# Designing a minibinder against methylmalonyl-CoA epimerase

The target is a bacterial methylmalonyl-CoA epimerase.

Target sequence: MKPMRLHHVGIIMPSMEKAEAFMDQFRLETDYMEYVEAYHAHCLFTKYGKDESPVELIIPTEGVLTEFRNGKGGLHHIAFEVEDVEKARREFEDKGLEMLEKEAVPGAGGIIVNFLRPRYGFGVLVEFVEQKN

Starting binder sequence: SDDDDDSEEQKAKNKKASEGALEEAKKLKATFKKLKKKSKQTKDEADDLEKRISKLIDKIKKELKSGKNKPNENEMLLYGLRNEVYDDFGNQ

All structures and binding outcomes here are computed predictions, with no experiment behind them.

## The N-terminal loop and helix 1

The first variant puts D5P into the binder, and predicted binding stays about the same. Position 5 lies in the N-terminal loop, where neither aspartate nor the more rigid proline keeps hold of the target. The starting sequence remains the working design, the best so far, on which each variant is built and against which it is judged.

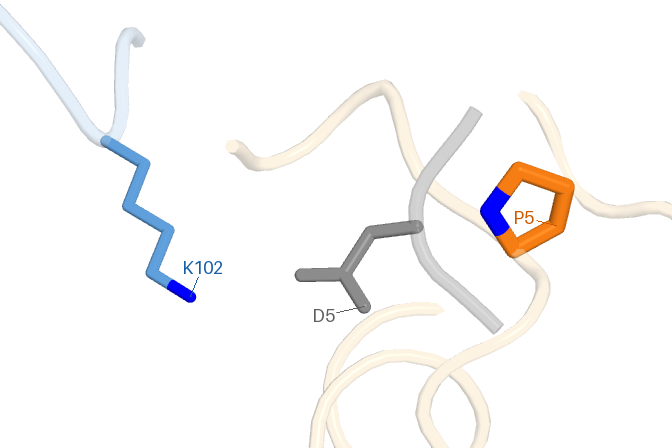
D5P near target Lys102, with the old side chain in gray, the new one in orange and the target residue in blue. Only one of the repeated predictions is pictured each time, with dashes for its possible hydrogen bonds; the discussion ignores those that don't recur across predictions.

D2S leaves the modelled interface essentially unchanged. It removes a negative charge from the same loop, but neither residue makes a lasting contact with the target, and the mutation is not kept.

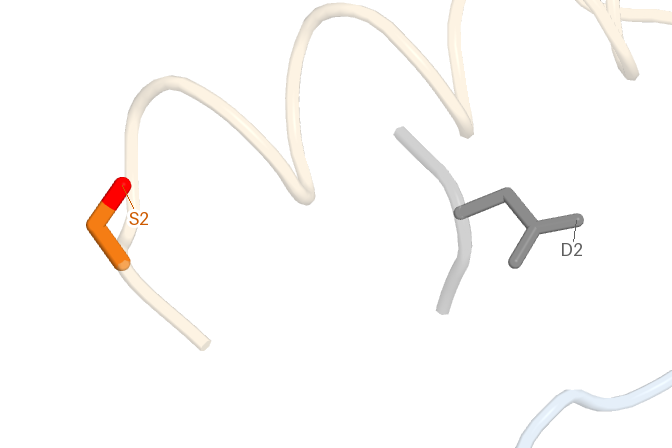
D2S, with the old binder superimposed on the new pose.

S1G/E19K performs on a par with the working design in silico. Trimming the first residue and reversing a charge on helix 1 alters two positions that do not engage the target before or after. Both mutations are dropped.

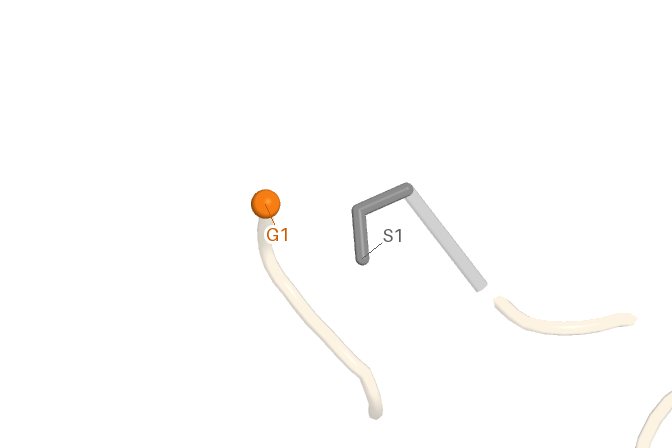
S1G, with the old binder laid over the new pose.

## Helix 3

Y79N/E84V is expected to be a much weaker binder. In the working design, the ring of binder Tyr79 rests against target Phe68, Pro118 and Leu125, and the residue hydrogen-bonds to the target backbone at His76 and Leu125. Binder Glu84 lies against target Arg69 and bonds to the backbone of Asn70. The variant cannot be placed reliably on the target and is discarded. Asparagine is probably too short to replace the ring, and valine's side chain cannot hydrogen-bond, but the two effects are not separated.

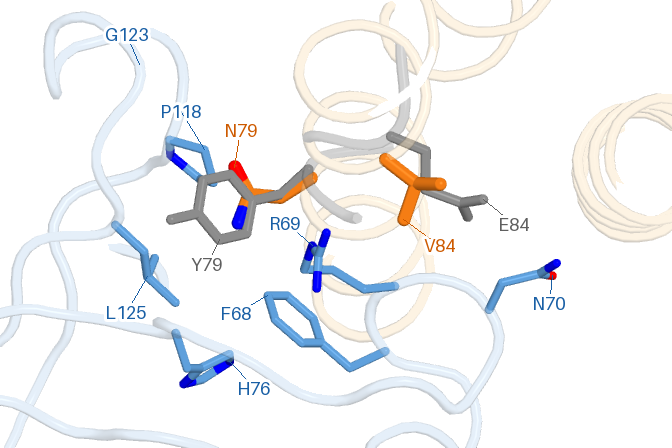
Y79N/E84V among target Phe68, Arg69, Asn70, His76, Pro118 and Leu125.

E75I alone is predicted to diminish binding sharply. Binder Glu75 lies along target Arg117 and forms a salt bridge with it, whereas the isoleucine variant has no dependable binding mode. A hydrocarbon side chain cannot pair with arginine's positive charge, which likely explains the loss. Glu75 stays.

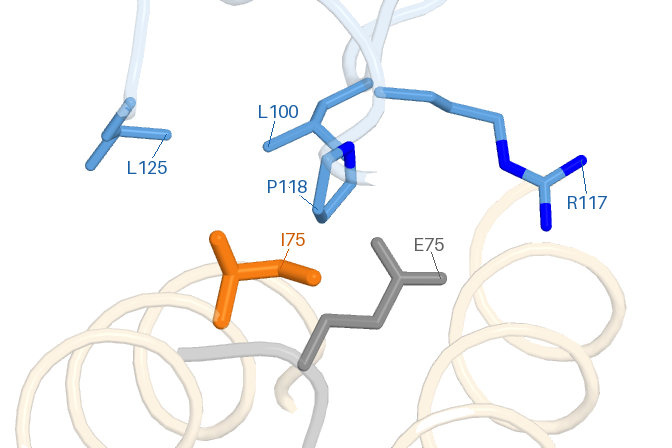
E75I with target Leu100, Arg117, Pro118 and Leu125.

With N72H/E75V/E84N/D87N, the modelled interface deteriorates severely. Binder Asn72 normally touches target Leu100 and hydrogen-bonds to its backbone and to Arg117, while binder Asp87 only grazes target Arg69. No convincing complex emerges for the variant, which is rejected. It strips acidic groups from beside the target's arginines, and losing Glu75 may be enough, as E75I suggests, although the other mutations could contribute.

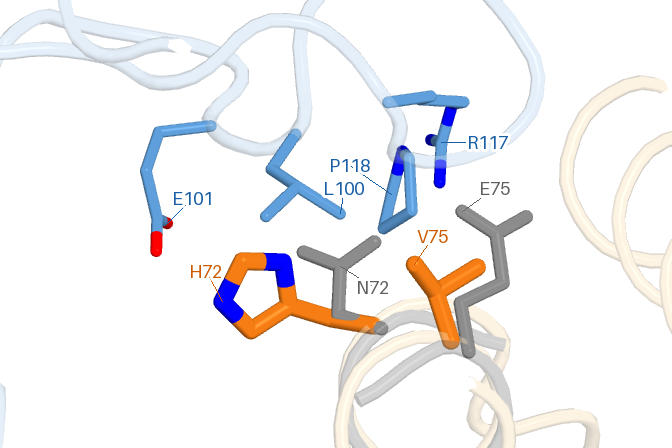
N72H/E75V near target Leu100, Glu101, Arg117 and Pro118, with the variant superimposed on the earlier design's pose.

## Helix 1 and target Arg119

A17N/K61E outperforms the working design in silico. On helix 1, Ala17 only brushes target Arg117. Asn17 settles against that arginine and hydrogen-bonds to target Glu98 and Arg119. An amide both donates and accepts hydrogen bonds, so it suits a site between an acid and a base. Position 61 on helix 2 has no stable target contact either way, making Asn17 the likelier cause, though it is not tested alone. Both mutations enter the working design.

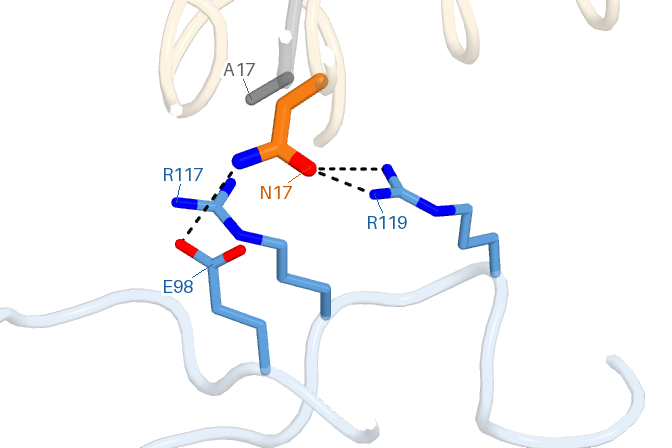
A17N beside target Glu98, Arg117 and Arg119.

G20L is predicted to boost binding. One helical turn beyond Asn17, glycine offers the target no side chain, while leucine lies against target Arg119, plausibly using the arginine's hydrocarbon stem as a nonpolar surface. Arg119 also gains a hydrogen bond with the backbone of binder Asn17 and a salt bridge with binder Glu24. Farther off, binder Asp6 pairs with target Lys102. Leu20 is carried forward.

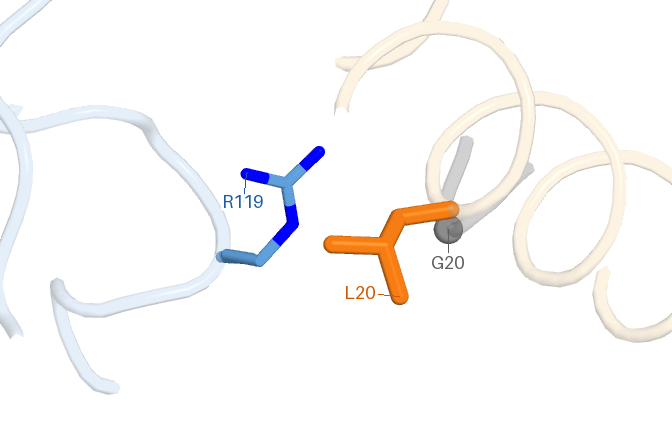
G20L next to target Arg119.

N17A/L20F underperforms by a wide margin in silico. Returning to alanine gives up the contacts with target Glu98, Arg117 and Arg119. Phe20 still meets Arg119, as leucine does, but the salt bridge from binder Glu24 disappears. This fits an important role for the Asn17 amide, although the bulkier ring may share the blame. The working design keeps Asn17 and Leu20.

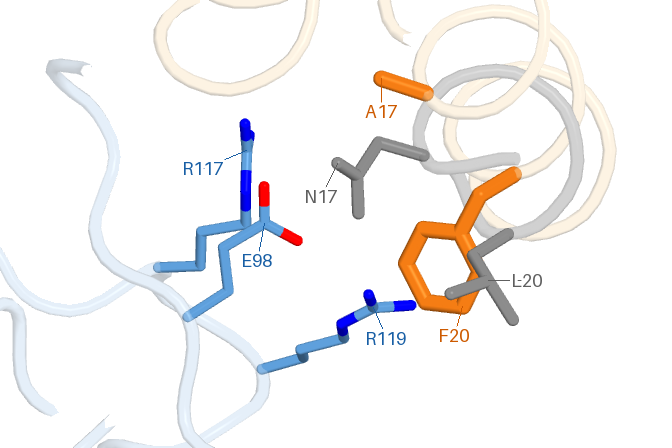
N17A/L20F with target Glu98, Arg117 and Arg119.

## The N-terminus and the target's loops

D2S, now made on the updated working design, has no appreciable effect on predicted binding. Loop position 2 again finds no steady partner with either side chain, and the aspartate stays.

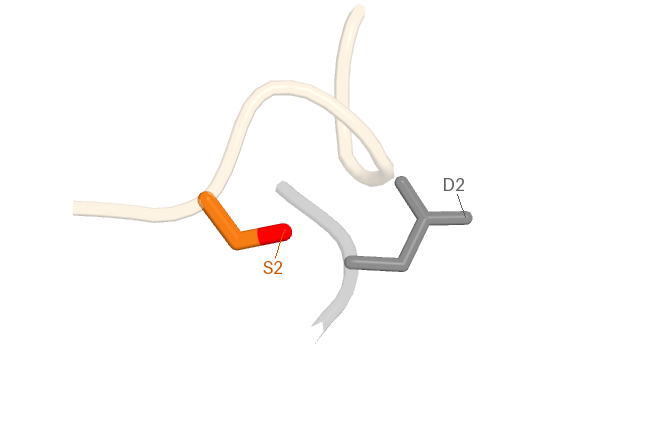
D2S, with the earlier binder aligned to the variant's pose.

D2S/Q10G/K33F/N83V is expected to be a stronger binder. On helix 3, Asn83 only skims target Phe68 and Arg69, whereas Val83 sits against both, a reasonable fit for a small nonpolar group. Ser2 now hydrogen-bonds to target Glu101 through its side chain and backbone, and also to the backbone of Lys102. On helix 1, Gly10 loses glutamine's contact with target Lys102, and position 33 stays out of the interface.

Elsewhere, binder Lys13 gains a salt bridge with target Glu98, and binder Asp48 a hydrogen bond to target Asn70. The binder gives up its Asp6 salt bridge, its Asn17 backbone bond and the bond from Tyr79 to target Leu125. Since D2S alone is neutral, its new contacts seem to depend on the accompanying changes, and no single mutation can take the credit. All four join the working design.

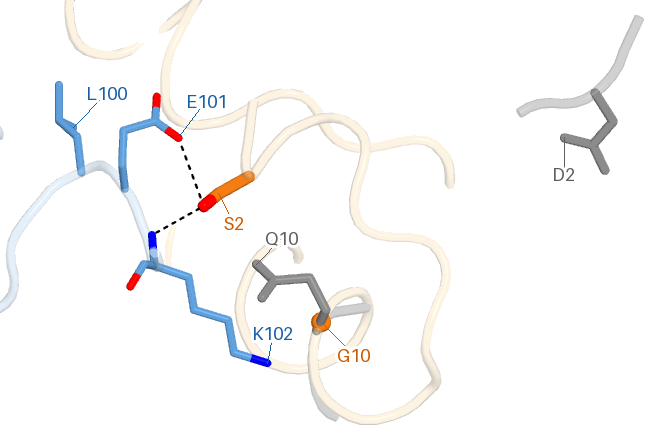
D2S/Q10G near target Leu100, Glu101 and Lys102, with the old binder superimposed on the new pose.

K13Y/N17Y/E73F/Y79T is predicted to diminish binding greatly. Tyr13 trades the salt bridge with target Glu98 for hydrogen bonds to Glu98 and Arg117 and contact with Lys102. Tyr17 covers target Glu98, Arg117 and Arg119 but lacks asparagine's hydrogen bonds. Phe73 touches target Val64 as glutamate does, now joined by binder Met76. Thr79 scarcely reaches target Phe68 and Pro118, and binder Ser2 loses its bonds. Removing the Tyr79 ring is one plausible cause among several, and the variant is set aside.

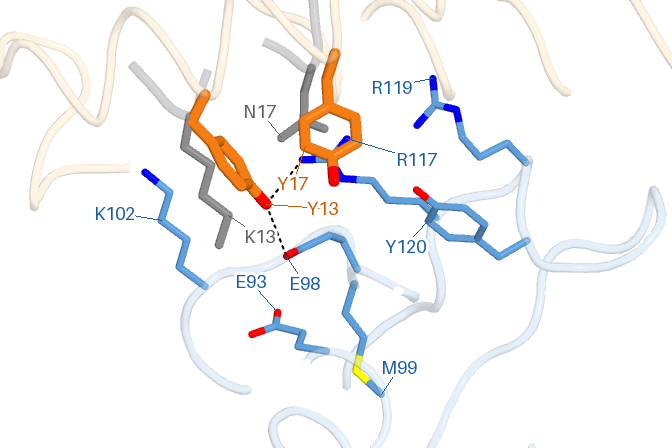
K13Y/N17Y with target residues including Glu98, Lys102, Arg117 and Arg119.

## Helix 2, the binder's loops and helix 3

With S54D/N69T, the modelled interface holds steady. Binder position 54 on helix 2 and position 69 in the following loop have no persistent target contact in either form. Neither mutation is adopted.

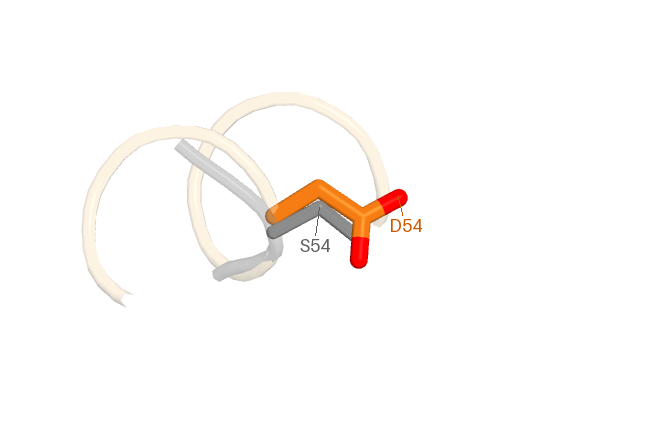
S54D on the binder.

N17Y/R52K/Y79Q/E84P is expected to be a far weaker binder. It yields no trustworthy arrangement on the target, so only the old contacts can guide interpretation. The mutations replace the hydrogen-bonding Asn17 and Glu84, the Tyr79 ring, and Arg52, which leans on target Asn70 from helix 2. Glutamine lacks tyrosine's broad aromatic face, and proline may distort helix 3. The variant is rejected, with the individual effects unresolved.

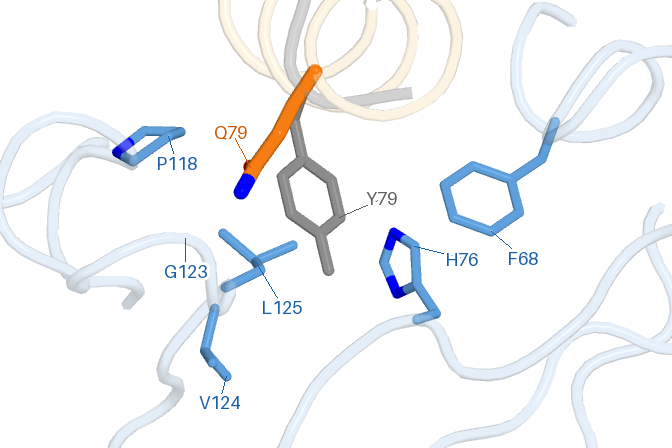
Y79Q amid target Phe68, His76, Pro118, Gly123, Val124 and Leu125.

N69T by itself makes little difference in silico. As in the paired variant, this binder loop position does not engage the target as asparagine or threonine, and the working design is unchanged.

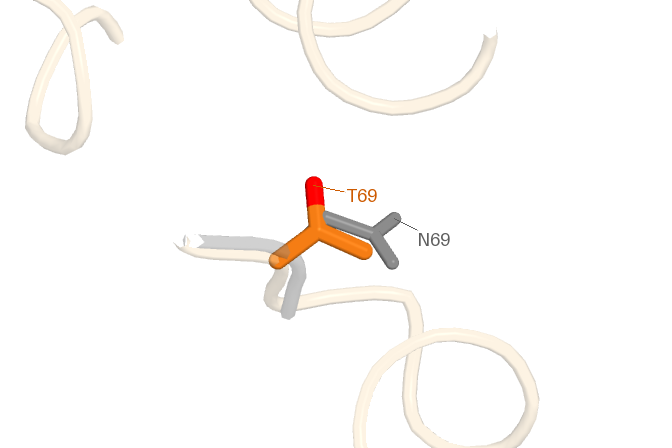
A close view of N69T.

Predicted binding is also level for D6P/S54D. Binder Asp6 has already lost its salt bridge in the working design, so proline removes no stable contact, and Asp54 adds none. Neither is retained.

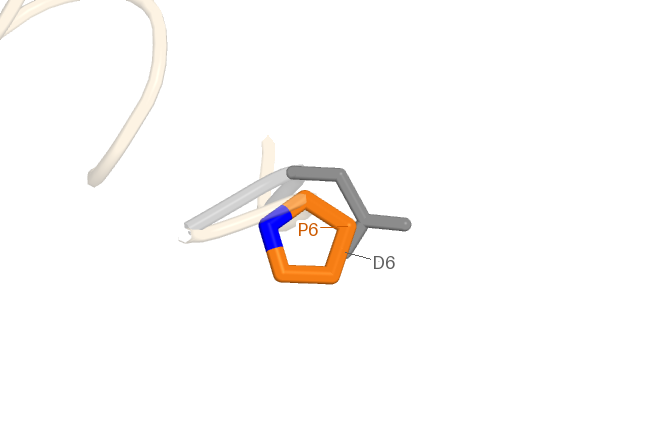
The binder at the site of D6P.

N72D/M76L underperforms in silico. Asp72 still touches target Leu100 and forms a salt bridge with Arg117, but it loses the bond to the Leu100 backbone and puts a negative charge beside target Glu101. A carboxylate cannot donate hydrogen bonds as the amide does, which may explain the decline. Leu76 preserves methionine's contacts with target Leu100 and Leu125. Binder Tyr79 gains contact with target Val124, while binder Ser2 loses its bonds. The pair is not kept.

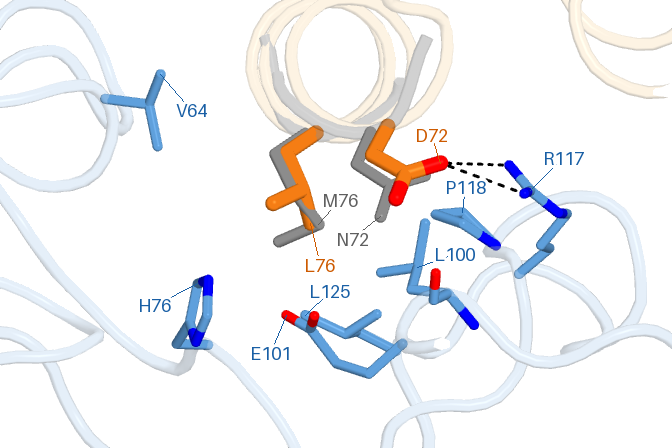
N72D/M76L with target residues including Leu100, Glu101, Arg117 and Leu125.

The modelled interface deteriorates with K13Y/N72R. Arg72 lies against target Leu100 and Glu101 and forms a salt bridge with the latter, yet it loses asparagine's hydrogen bonds to the Leu100 backbone and Arg117. Tyr13 touches target Lys102 and bonds to Arg117, leaving binder Lys16 to pair with target Glu98. Binder Ser2 rests on Lys102 without its hydrogen bonds. Position 72 appears to suit a short neutral amide better than either charge, though it is never mutated alone. The variant is dropped.

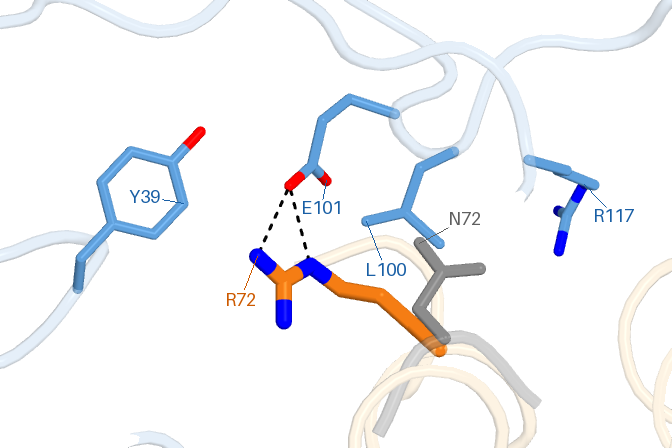
N72R near target Tyr39, Leu100, Glu101 and Arg117.

S54D alone is predicted to leave binding much as it is. The added charge on helix 2 finds no target partner, just as serine finds none, and Ser54 stays.

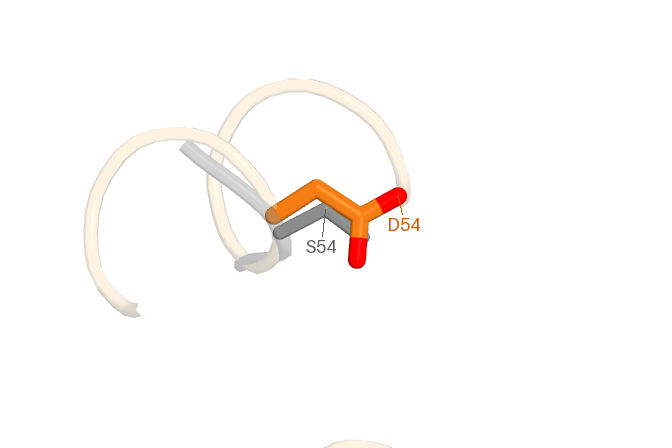
A close view of S54D.

## What the target wants from a binder

The best design overall carries D2S/Q10G/A17N/G20L/K33F/K61E/N83V. Its interface is modelled with confidence, and it is expected to be a much stronger binder than the starting design.

Final binder sequence: SSDDDDSEEGKAKNKKNSELALEEAKKLKATFFKLKKKSKQTKDEADDLEKRISKLIDKIEKELKSGKNKPNENEMLLYGLRVEVYDDFGNQ

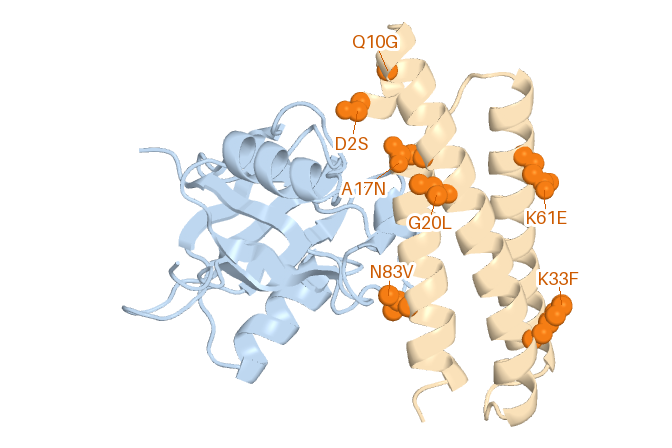
The final complex, with the target in pale blue, the binder in pale orange and side chains that differ from the start as orange spheres.

The predictions favor a nonpolar core on binder helix 3. Tyr79 fits among target Phe68, Pro118 and Leu125 while bonding to the His76 backbone. Around it, binder Met76 covers target Leu100 and Leu125, Leu77 meets target Val64 and Glu67, and Val83 meets target Phe68 and Arg69.

Around that core, they favor side chains matched to the target's charges. Binder Glu75 pairs with target Arg117 and Arg119, and binder Glu84 and Asp88 lie by target Arg69. Asparagines at binder positions 17 and 72 suit sites where target acids and bases sit together. Binder Leu20 supplies a nonpolar surface for target Arg119, Lys13 a positive charge for target Glu98, and Ser2 hydrogen bonds for target Glu101 and Lys102.

The predictions argue against replacing Glu75 with a hydrophobic residue. On the less direct evidence of combined mutations, they also disfavor smaller polar residues at 79, losing the acid at 84, charges at 72, alanine or tyrosine at 17, and tyrosine at 13. The mutations tried at binder positions 1, 5, 6, 19, 54 and 69 make no steady target contact and offer no predicted gain.